# Fitting a nanobody around a bacterial lysine

A lysine sits in a loop of a bacterial DUF5071 domain-containing protein, a positive charge in a site rich in acidic side chains and tryptophans. That site was the target for a series of nanobody variants, each made from the best design so far. All structures and binding effects described here were computed, not measured.

Target sequence: MRNKSIILPKDKFDLEICKNLQNLSDELFLEVTSELLTWLQDGNWPIFPEIIKLFIAKQDIAMDEISKVFNTNNVIWQYWILSELYPRLTAKNKMLINKQLEKFFNKLSLKEEKDEDDMNVIELLPFILNKKI

Starting nanobody: QVQLVESGGGLAKPGGSLRLSCVATGTSIKGNDLGWYRQAPGKDRELVAEILSGGRKIYADSVKGRFTISRDDAKNAVYLQMSDLKSEDTAVYYCNIEKRPSRIEPGGYTDYWGQGTRVTVSS

Predicted complex (target, then binder):
């Protein structure tokens, strides 16, 4: 990839680039998956709906990077992935990540000092996983 | 009530450095996008630097490589380290928080602004 800045959003308002991303080849998408995924850290960013749409369409090749979000300390990012992307995953792709999400839920639930963002994820996960409350 | 208080402005010589600070009270900066803007006499307010909730930093081309934005969520503060100052950097600098709405029912941002801190760069 020669100059990724031409195909990547320059800021949270860069809607024009995001419309072009919908035509991105699988090969180019794989080169920039992790960078694009960071634009899902806040559902209130104007480009978020376009980036979500791209990840829904490319989910079959994105699951490894998506799963890495749950190894981070960014609970807001994790919330937006769970609330906006996970429900749009196929059953196959949900099965790839569900065991990791159960471990993640257990770890978060045992955290001694939980803030509002932690609690939003804790309250969301039982409904998403449809297994244990 | 939300308050943003800037400090660290003042007089500098070309090539010099200043560090601006902005401390928020009445709200938490954690999980929100933060920015520094400036307004020079006779000009519109312009973005200088922004630090997003996930840590991504955005800079105006005119300051890229010379200024660094940072955040300290524990101290509820955002900073702008200004190096290699130029006369063109003379302006009132404002800090901004784009307060995120509820995650359950998202809406538009609510902007909060400080009163500004003056930076003057002259020989």
């Amino acid at each position: 990839m020669r100059n990724k800045s031409i195909i990547l959003p320059k800021d949270k308002f860069d809607l024009e680039i995001c419309k072009n991303l919908q035509n991105l080849s699988d090969e180019l998408f794989l080169e920039v998956t992790s960078e694009l995924l960071t634009w899902l850290q806040d559902g209130n960013w104007p480009i978020f709906p376009e980036i979500i749409k791209l990840f829904i369409a490319k989910q079959d090749i994105a699951m490894d990077e998506i799963s890495k979000v749950f190894n981070t300390n960014n609970v807001i990012w994790q919330y937006w992935i769970l609330s906006e992307l996970y429900p749009r995953l196929t059953a196959k792709n949900k099965m790839l990540i569900n065991k990791q999400l159960e471990k993640f839920f257990n770890k978060l639930s045992l955290k001694e000092e939980k803030d509002e963002d932690d609690m939003n994820v804790i309250e969301l996960l039982p409904f998403i996983l449809n297994k244990k409350i | 009530q939300v308050q943003l208080v800037e400090s660290g402005g003042g007089l500098a010589k070309p090539g010099g450095s200043l560090r601006l600070s902005c401390v928020a009270t009445g709200t938490s900066i954690k999980g929100n996008d933060l920015g520094w803007y400036r307004q020079a006499p006779g000009k519109d307010r312009e973005l200088v630097a922004e630090i997003l909730s996930g840590g991504r930093k955005i800079y105006a081309d005119s300051v890229k490589g010379r200024f660094t934005i940072s955040r300290d969520d524990a101290k509820n503060a955002v900073y702008l380290q200004m190096s290699d100052l130029k006369s063109e950097d003379t302006a009132v600098y404002y800090c901004n928080i784009e307060k995120r709405p509820s995650r359950i029912e998202p809406g538009g941002y609510t902007d909060y602004w400080g009163q500004g801190t003056r930076v003057t760069v002259s020989s």

Numbering runs sequentially along each chain, without an antibody scheme. At the start, the binder's Asp33, Glu50 and Glu98 formed salt bridges with that lysine, Lys12. CDR2 lay against the target's Trp39 and Trp45, while CDR3 reached its Asn44, Trp80 and Asp117.

## 1. P106R + G108P

P106R + G108P scored above the starting design and was carried forward. In CDR3, Pro106 had rested on the target's Trp80. Arginine instead lay along target Gly43, Asn44 and Pro49, hydrogen-bonding to the Gly43 backbone. Position 108 made no lasting contact either way, though proline may have stiffened the loop. Either substitution could explain the gain.

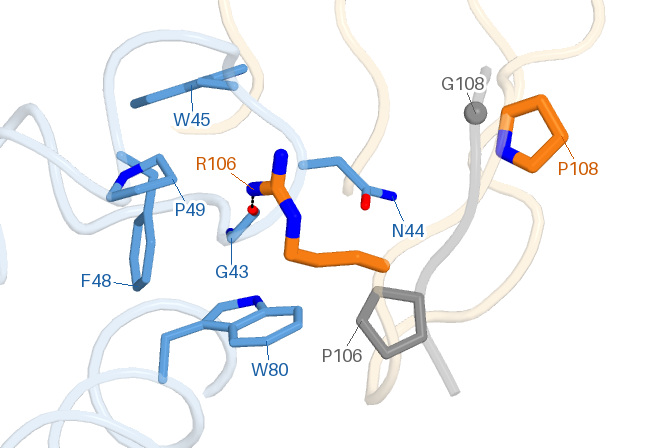
P106R + G108P near target Gly43, Asn44, Pro49 and Trp80, with old side chains gray, new ones orange and target residues blue. The close-ups each come from a single predicted structure, whose polar contacts are dashed; the text counts only contacts that most of the models share.

## 2. S53G + I104F

S53G + I104F ranked lower than the best design so far. Phenylalanine spread across the target's Ile76, Tyr79 and Trp80, but lacked Ile104's backbone hydrogen bond to Tyr79. Glycine removed a light CDR2 contact, and salt bridges to target Glu116 and Asp117 disappeared. These losses may have outweighed the extra packing.

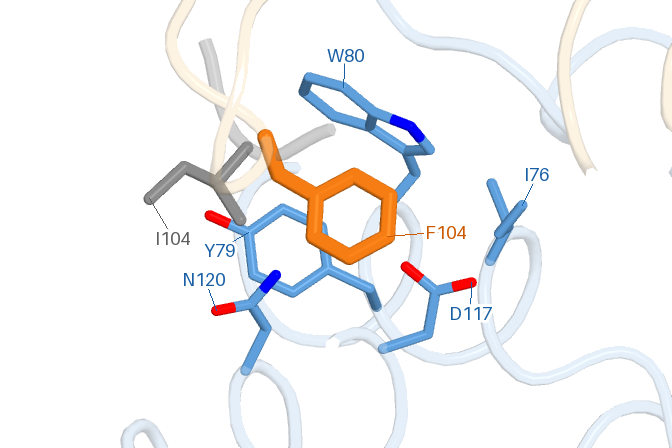
I104F beside target Ile76, Tyr79, Trp80, Asp117 and Asn120.

## 3. L52M + R103Q

With L52M + R103Q, the nanobody scored far below the best design so far. Leu52 had nestled against the target's Trp39 and Trp45, and Arg103 had paired with its Glu116 and Asp117. Neutral glutamine cannot form salt bridges, but the variant could not be placed reliably, leaving the cause uncertain.

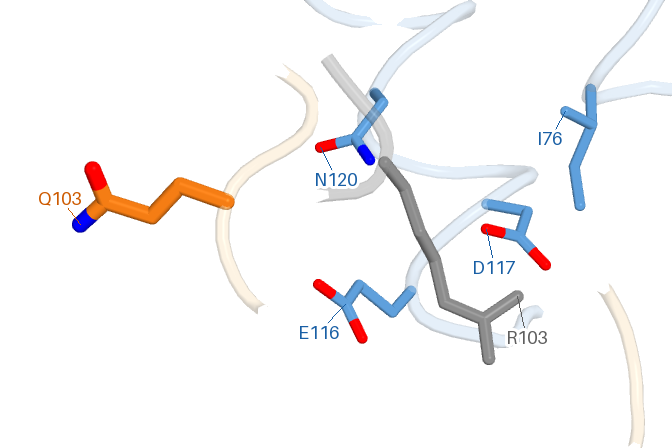
R103Q laid onto the earlier design's pose, near target Glu116 and Asp117.

## 4. K30E

K30E ranked about level with the best design so far and was not kept. In CDR1, Lys30 had formed salt bridges with target Asp115 and Asp117, whereas glutamate found no stable partner. Tolerance of a charge reversal suggests those bridges contributed little.

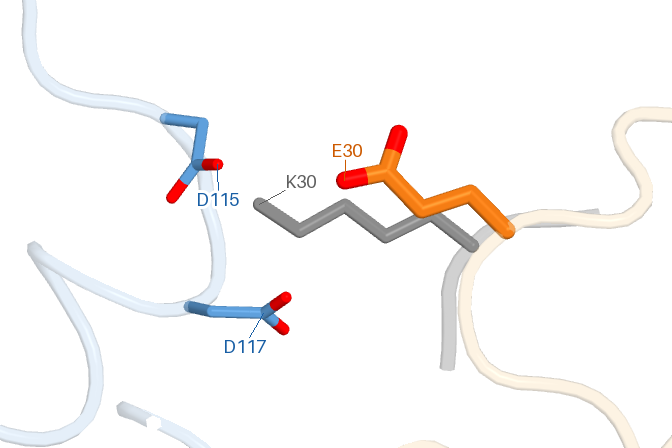
K30E with target Asp115 and Asp117.

## 5. R56M + Y109N

R56M + Y109N was expected to be a much weaker binder. In CDR2, methionine stayed against the target's Trp39 but gave up arginine's salt bridge to Glu35 and hydrogen bond to Thr38. In CDR3, asparagine hydrogen-bonded to target Asn44, losing tyrosine's packing there and its bond to Asp42. Both losses may have mattered.

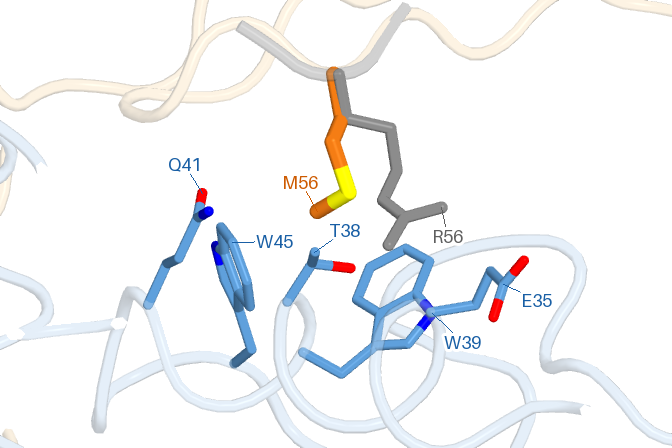
R56M near target Glu35, Thr38 and Trp39.

## 6. R56Y

R56Y alone ranked far lower than the best design so far. No dependable binding geometry emerged, so the new contacts are unknown. A rigid, neutral ring probably could not reproduce arginine's flexible reach across the target's Trp39 to Thr38 and Glu35.

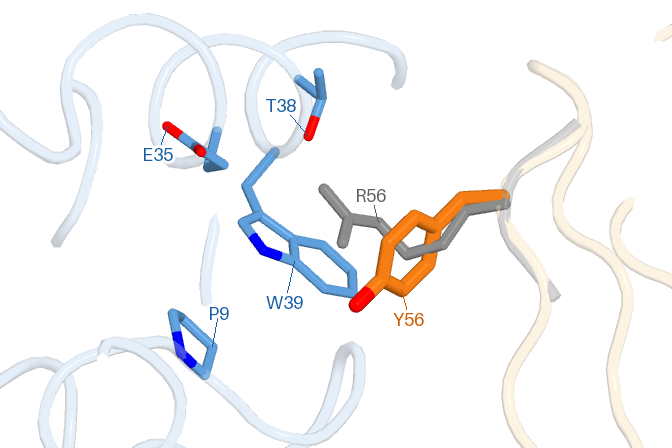
R56Y with target Pro9, Glu35, Thr38 and Trp39.

## 7. L52G + G54P

The CDR2 pair L52G + G54P scored far below the best design so far, and its position on the target was uncertain. Glycine removed the side chain that had covered target Trp39 and Trp45. Proline may also have strained the loop where Gly54 had grazed the target's Gln41 and Asn74.

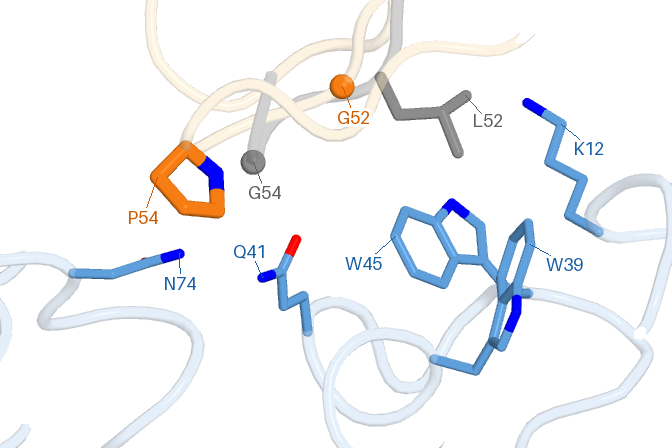
L52G + G54P near target Trp39, Gln41, Trp45 and Asn74.

## 8. D33V

D33V was expected to make a much weaker binder. In CDR1, Asp33 had paired with the target's Lys12 and hydrogen-bonded to Trp45, despite lying near the like charge of Asp42. Branched, nonpolar valine may have fitted this polar spot poorly, though there was no trustworthy pose to check.

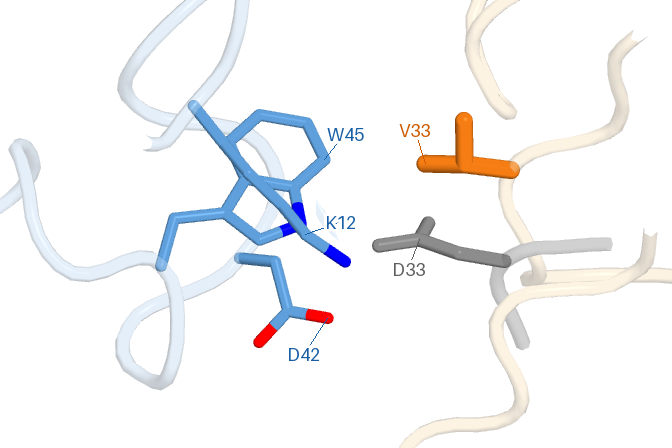
D33V beside target Lys12, Asp42 and Trp45.

## 9. I104T + E105R

I104T + E105R ranked lower than the best design so far. Threonine still met the target's Tyr79 and Asn120, but with less hydrophobic surface and no backbone hydrogen bond to Tyr79. Position 105 only brushed target Asn44 and Trp80 with either charge, making position 104 the likelier, though unproven, cause.

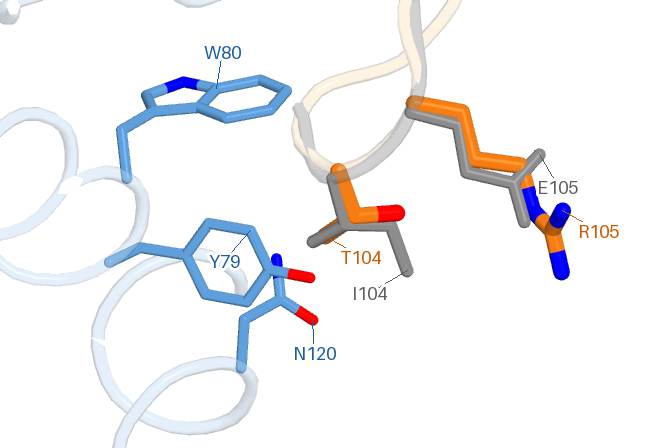
I104T + E105R near target Tyr79, Trp80 and Asn120.

## 10. G54L + Y109M

The G54L + Y109M variant scored below the best design so far. Leucine added packing against the target's Gln41 and Ile76. Methionine remained on target Asn44 but had no hydroxyl to bond with Asp42. Salt bridges to target Glu35, Glu116 and Asp117 also vanished, so polar losses may have exceeded the packing gain.

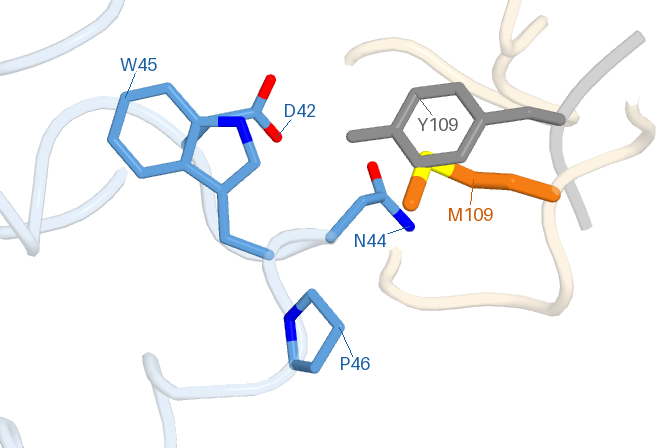
Y109M with target Asp42, Asn44, Trp45 and Pro46.

## 11. D33G + I104T

D33G + I104T was expected to be a weaker binder. Glycine gave up the contacts with target Lys12 and Trp45, and threonine again lost the backbone bond to target Tyr79. The binder's Arg106 gained a salt bridge to target Glu84 but stopped resting on Gly43. This variant could not separate the two substitutions' effects.

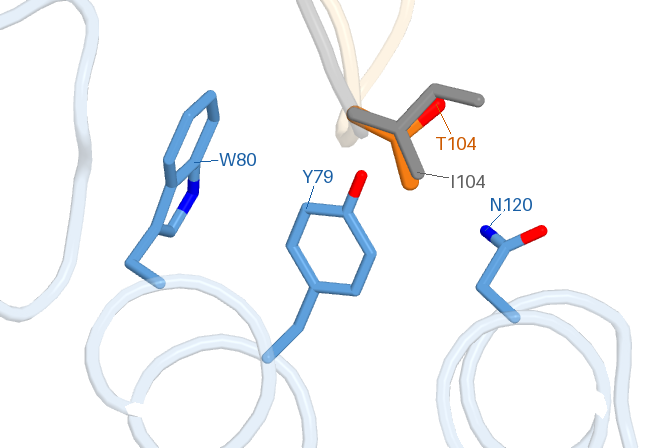
I104T beside target Tyr79, Trp80 and Asn120.

## 12. L52Y + I58V

L52Y + I58V ranked higher and became the best design so far. Tyrosine preserved leucine's contact with the target's Trp39 and Trp45, extended to Asp11 and Lys12, and hydrogen-bonded to the Lys12 backbone. Valine sat against target Asp11 as isoleucine had. An aromatic ring with a polar tip plausibly suited this spot, although its effect was not isolated.

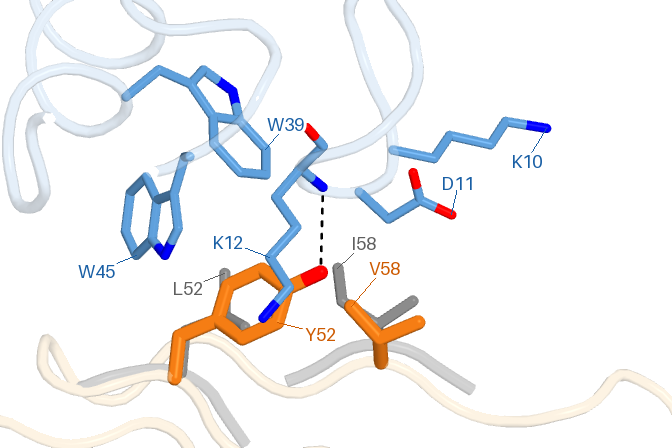
L52Y + I58V among target Asp11, Lys12, Trp39 and Trp45.

## 13. D33G

D33G, now alone, scored above the best design so far and was kept. Aspartate's bonds to target Lys12 and Trp45 disappeared, as did the backbone bond from binder Ile104 to target Tyr79. Relief of repulsion from the target's Asp42 may have repaid those losses, since binder Glu50 and Glu98 still held the lysine. Unlike valine, glycine removed the charge without introducing a branched side chain. This points toward I104T as the liability in variant 11, though CDR2 had changed since then.

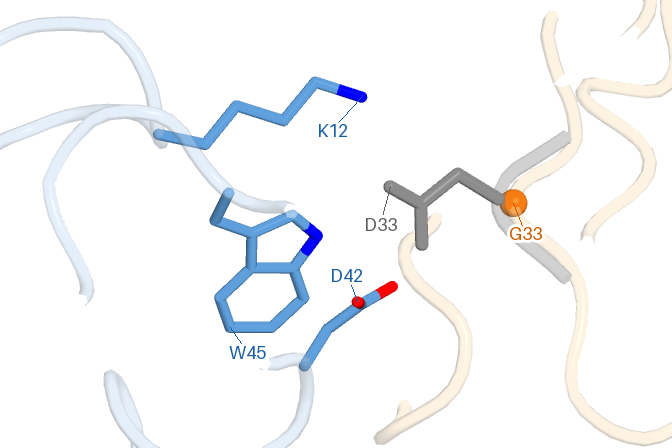
D33G with target Lys12, Asp42 and Trp45.

## 14. S102G + R103F

S102G + R103F ranked far lower than the best design so far. Arg103, by now paired with target Glu123, gave way to a ring lying against the target's Ile76, Tyr79, Asp117, Asn120 and Val121. The binder's Ile104 lost its hold on target Ile76, Trp80 and Asp117, suggesting that phenylalanine displaced its neighbor. Gly102 gave up only glancing contacts.

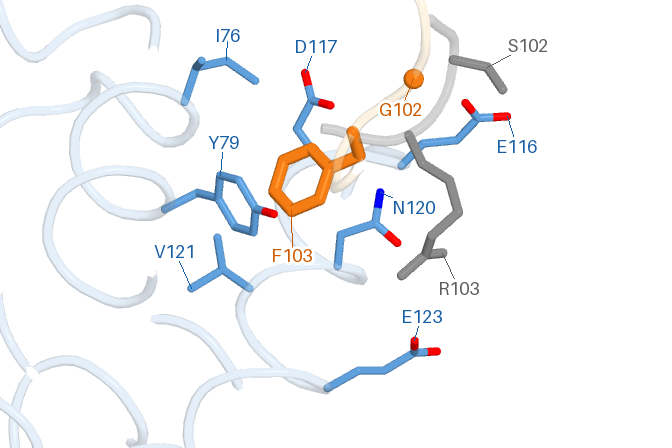
S102G + R103F near target Ile76, Tyr79, Asp117 and Glu123.

## 15. R56I + Y109T

R56I + Y109T was expected to give a weaker binder. Isoleucine leaned on the target's Thr38, Trp39 and Trp45 without arginine's hydrogen bond to Thr38. Threonine scarcely reached target Asn44, whereas tyrosine had bonded to both it and Asp42. Shorter side chains seemed to cost polar contacts, and binder Glu50 also lost its bridge to target Lys12.

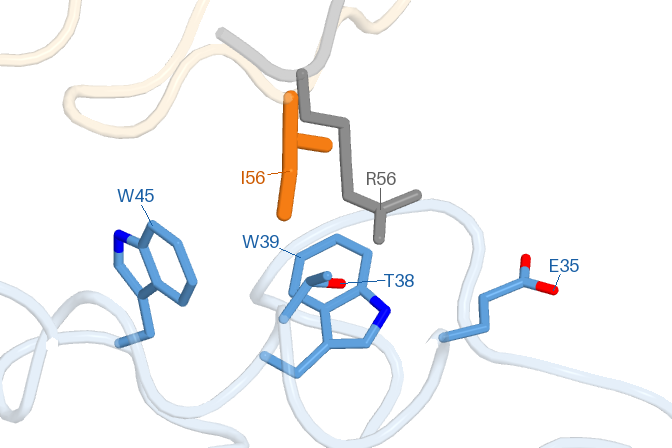
R56I beside target Glu35, Thr38, Trp39 and Trp45.

## 16. G107S

G107S scored below the best design so far. Its backbone hydrogen bond to target Asn44 survived, but the binder's Arg106 lost its salt bridge to target Glu84. Glycine may have allowed a CDR3 shape that serine disfavored.

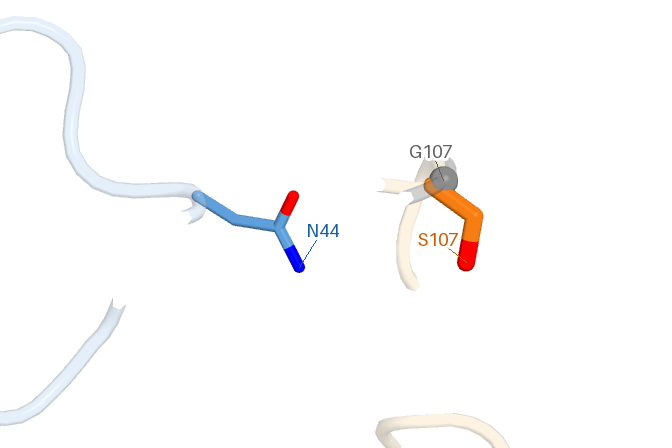
G107S with target Asn44.

## 17. S28T

S28T left the ranking about unchanged and was not adopted. Neither side chain at this CDR1 position engaged the target consistently, which fits a neutral result.

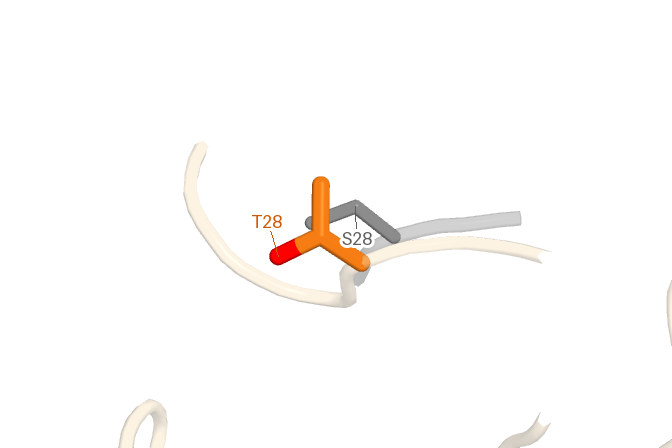
S28T, with no target residue close enough to draw.

## 18. S28T + E105T

S28T + E105T scored on a par with the best design so far, which stayed in place. Position 28 again had no stable partner. Position 105 kept its hydrogen bond to target Asn44, made through the binder's backbone, so its side chain probably mattered little.

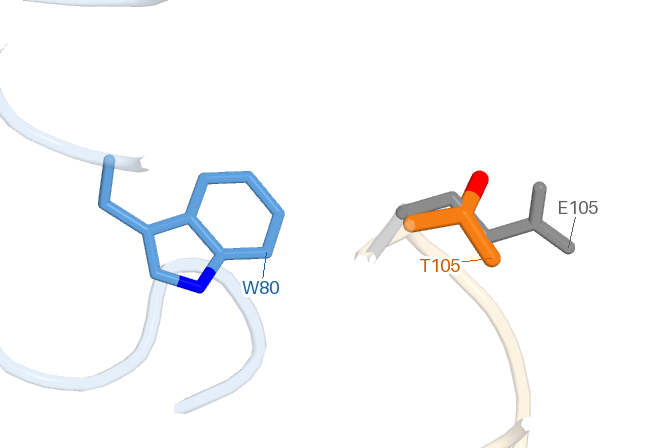
E105T near target Trp80.

## What this target wants from a binder

The best design overall was variant 13, carrying D33G + L52Y + I58V + P106R + G108P. It ranked far higher than the start, and its interface was predicted with confidence.

Final nanobody: QVQLVESGGGLAKPGGSLRLSCVATGTSIKGNGLGWYRQAPGKDRELVAEIYSGGRKVYADSVKGRFTISRDDAKNAVYLQMSDLKSEDTAVYYCNIEKRPSRIERGPYTDYWGQGTRVTVSS

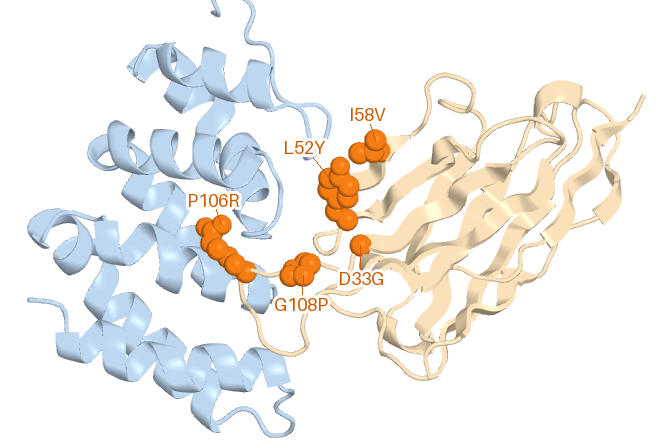
The whole final complex, with the target pale blue, the binder pale orange and side chains that differ from the start as orange spheres.

Around the target's Lys12, the predictions favor binder glutamates at 50 and 98, with glycine at 33 in preference to aspartate or valine. Against target Trp39, they favor the binder's Tyr52, accompanied by Val58, and Arg56. Both tyrosine and arginine combine packing with a hydrogen bond.

In CDR3, they favor hydrophobic Ile104 on the target's Ile76, Tyr79 and Trp80, flanked by binder Arg103 and Arg106 reaching acidic partners. The binder's Gly107 and Tyr109, on either side of Pro108, hold the target loop around Asn44.

The predictions argue against replacing binder Arg56 or Gly107. Less firmly, because the substitutions came in pairs, they discourage glycine or methionine at 52 and changes to Arg103, Ile104 or Tyr109. Binder positions 28, 30 and 105 appeared tolerant. Variants that added hydrophobic packing while giving up polar contacts repeatedly ranked lower.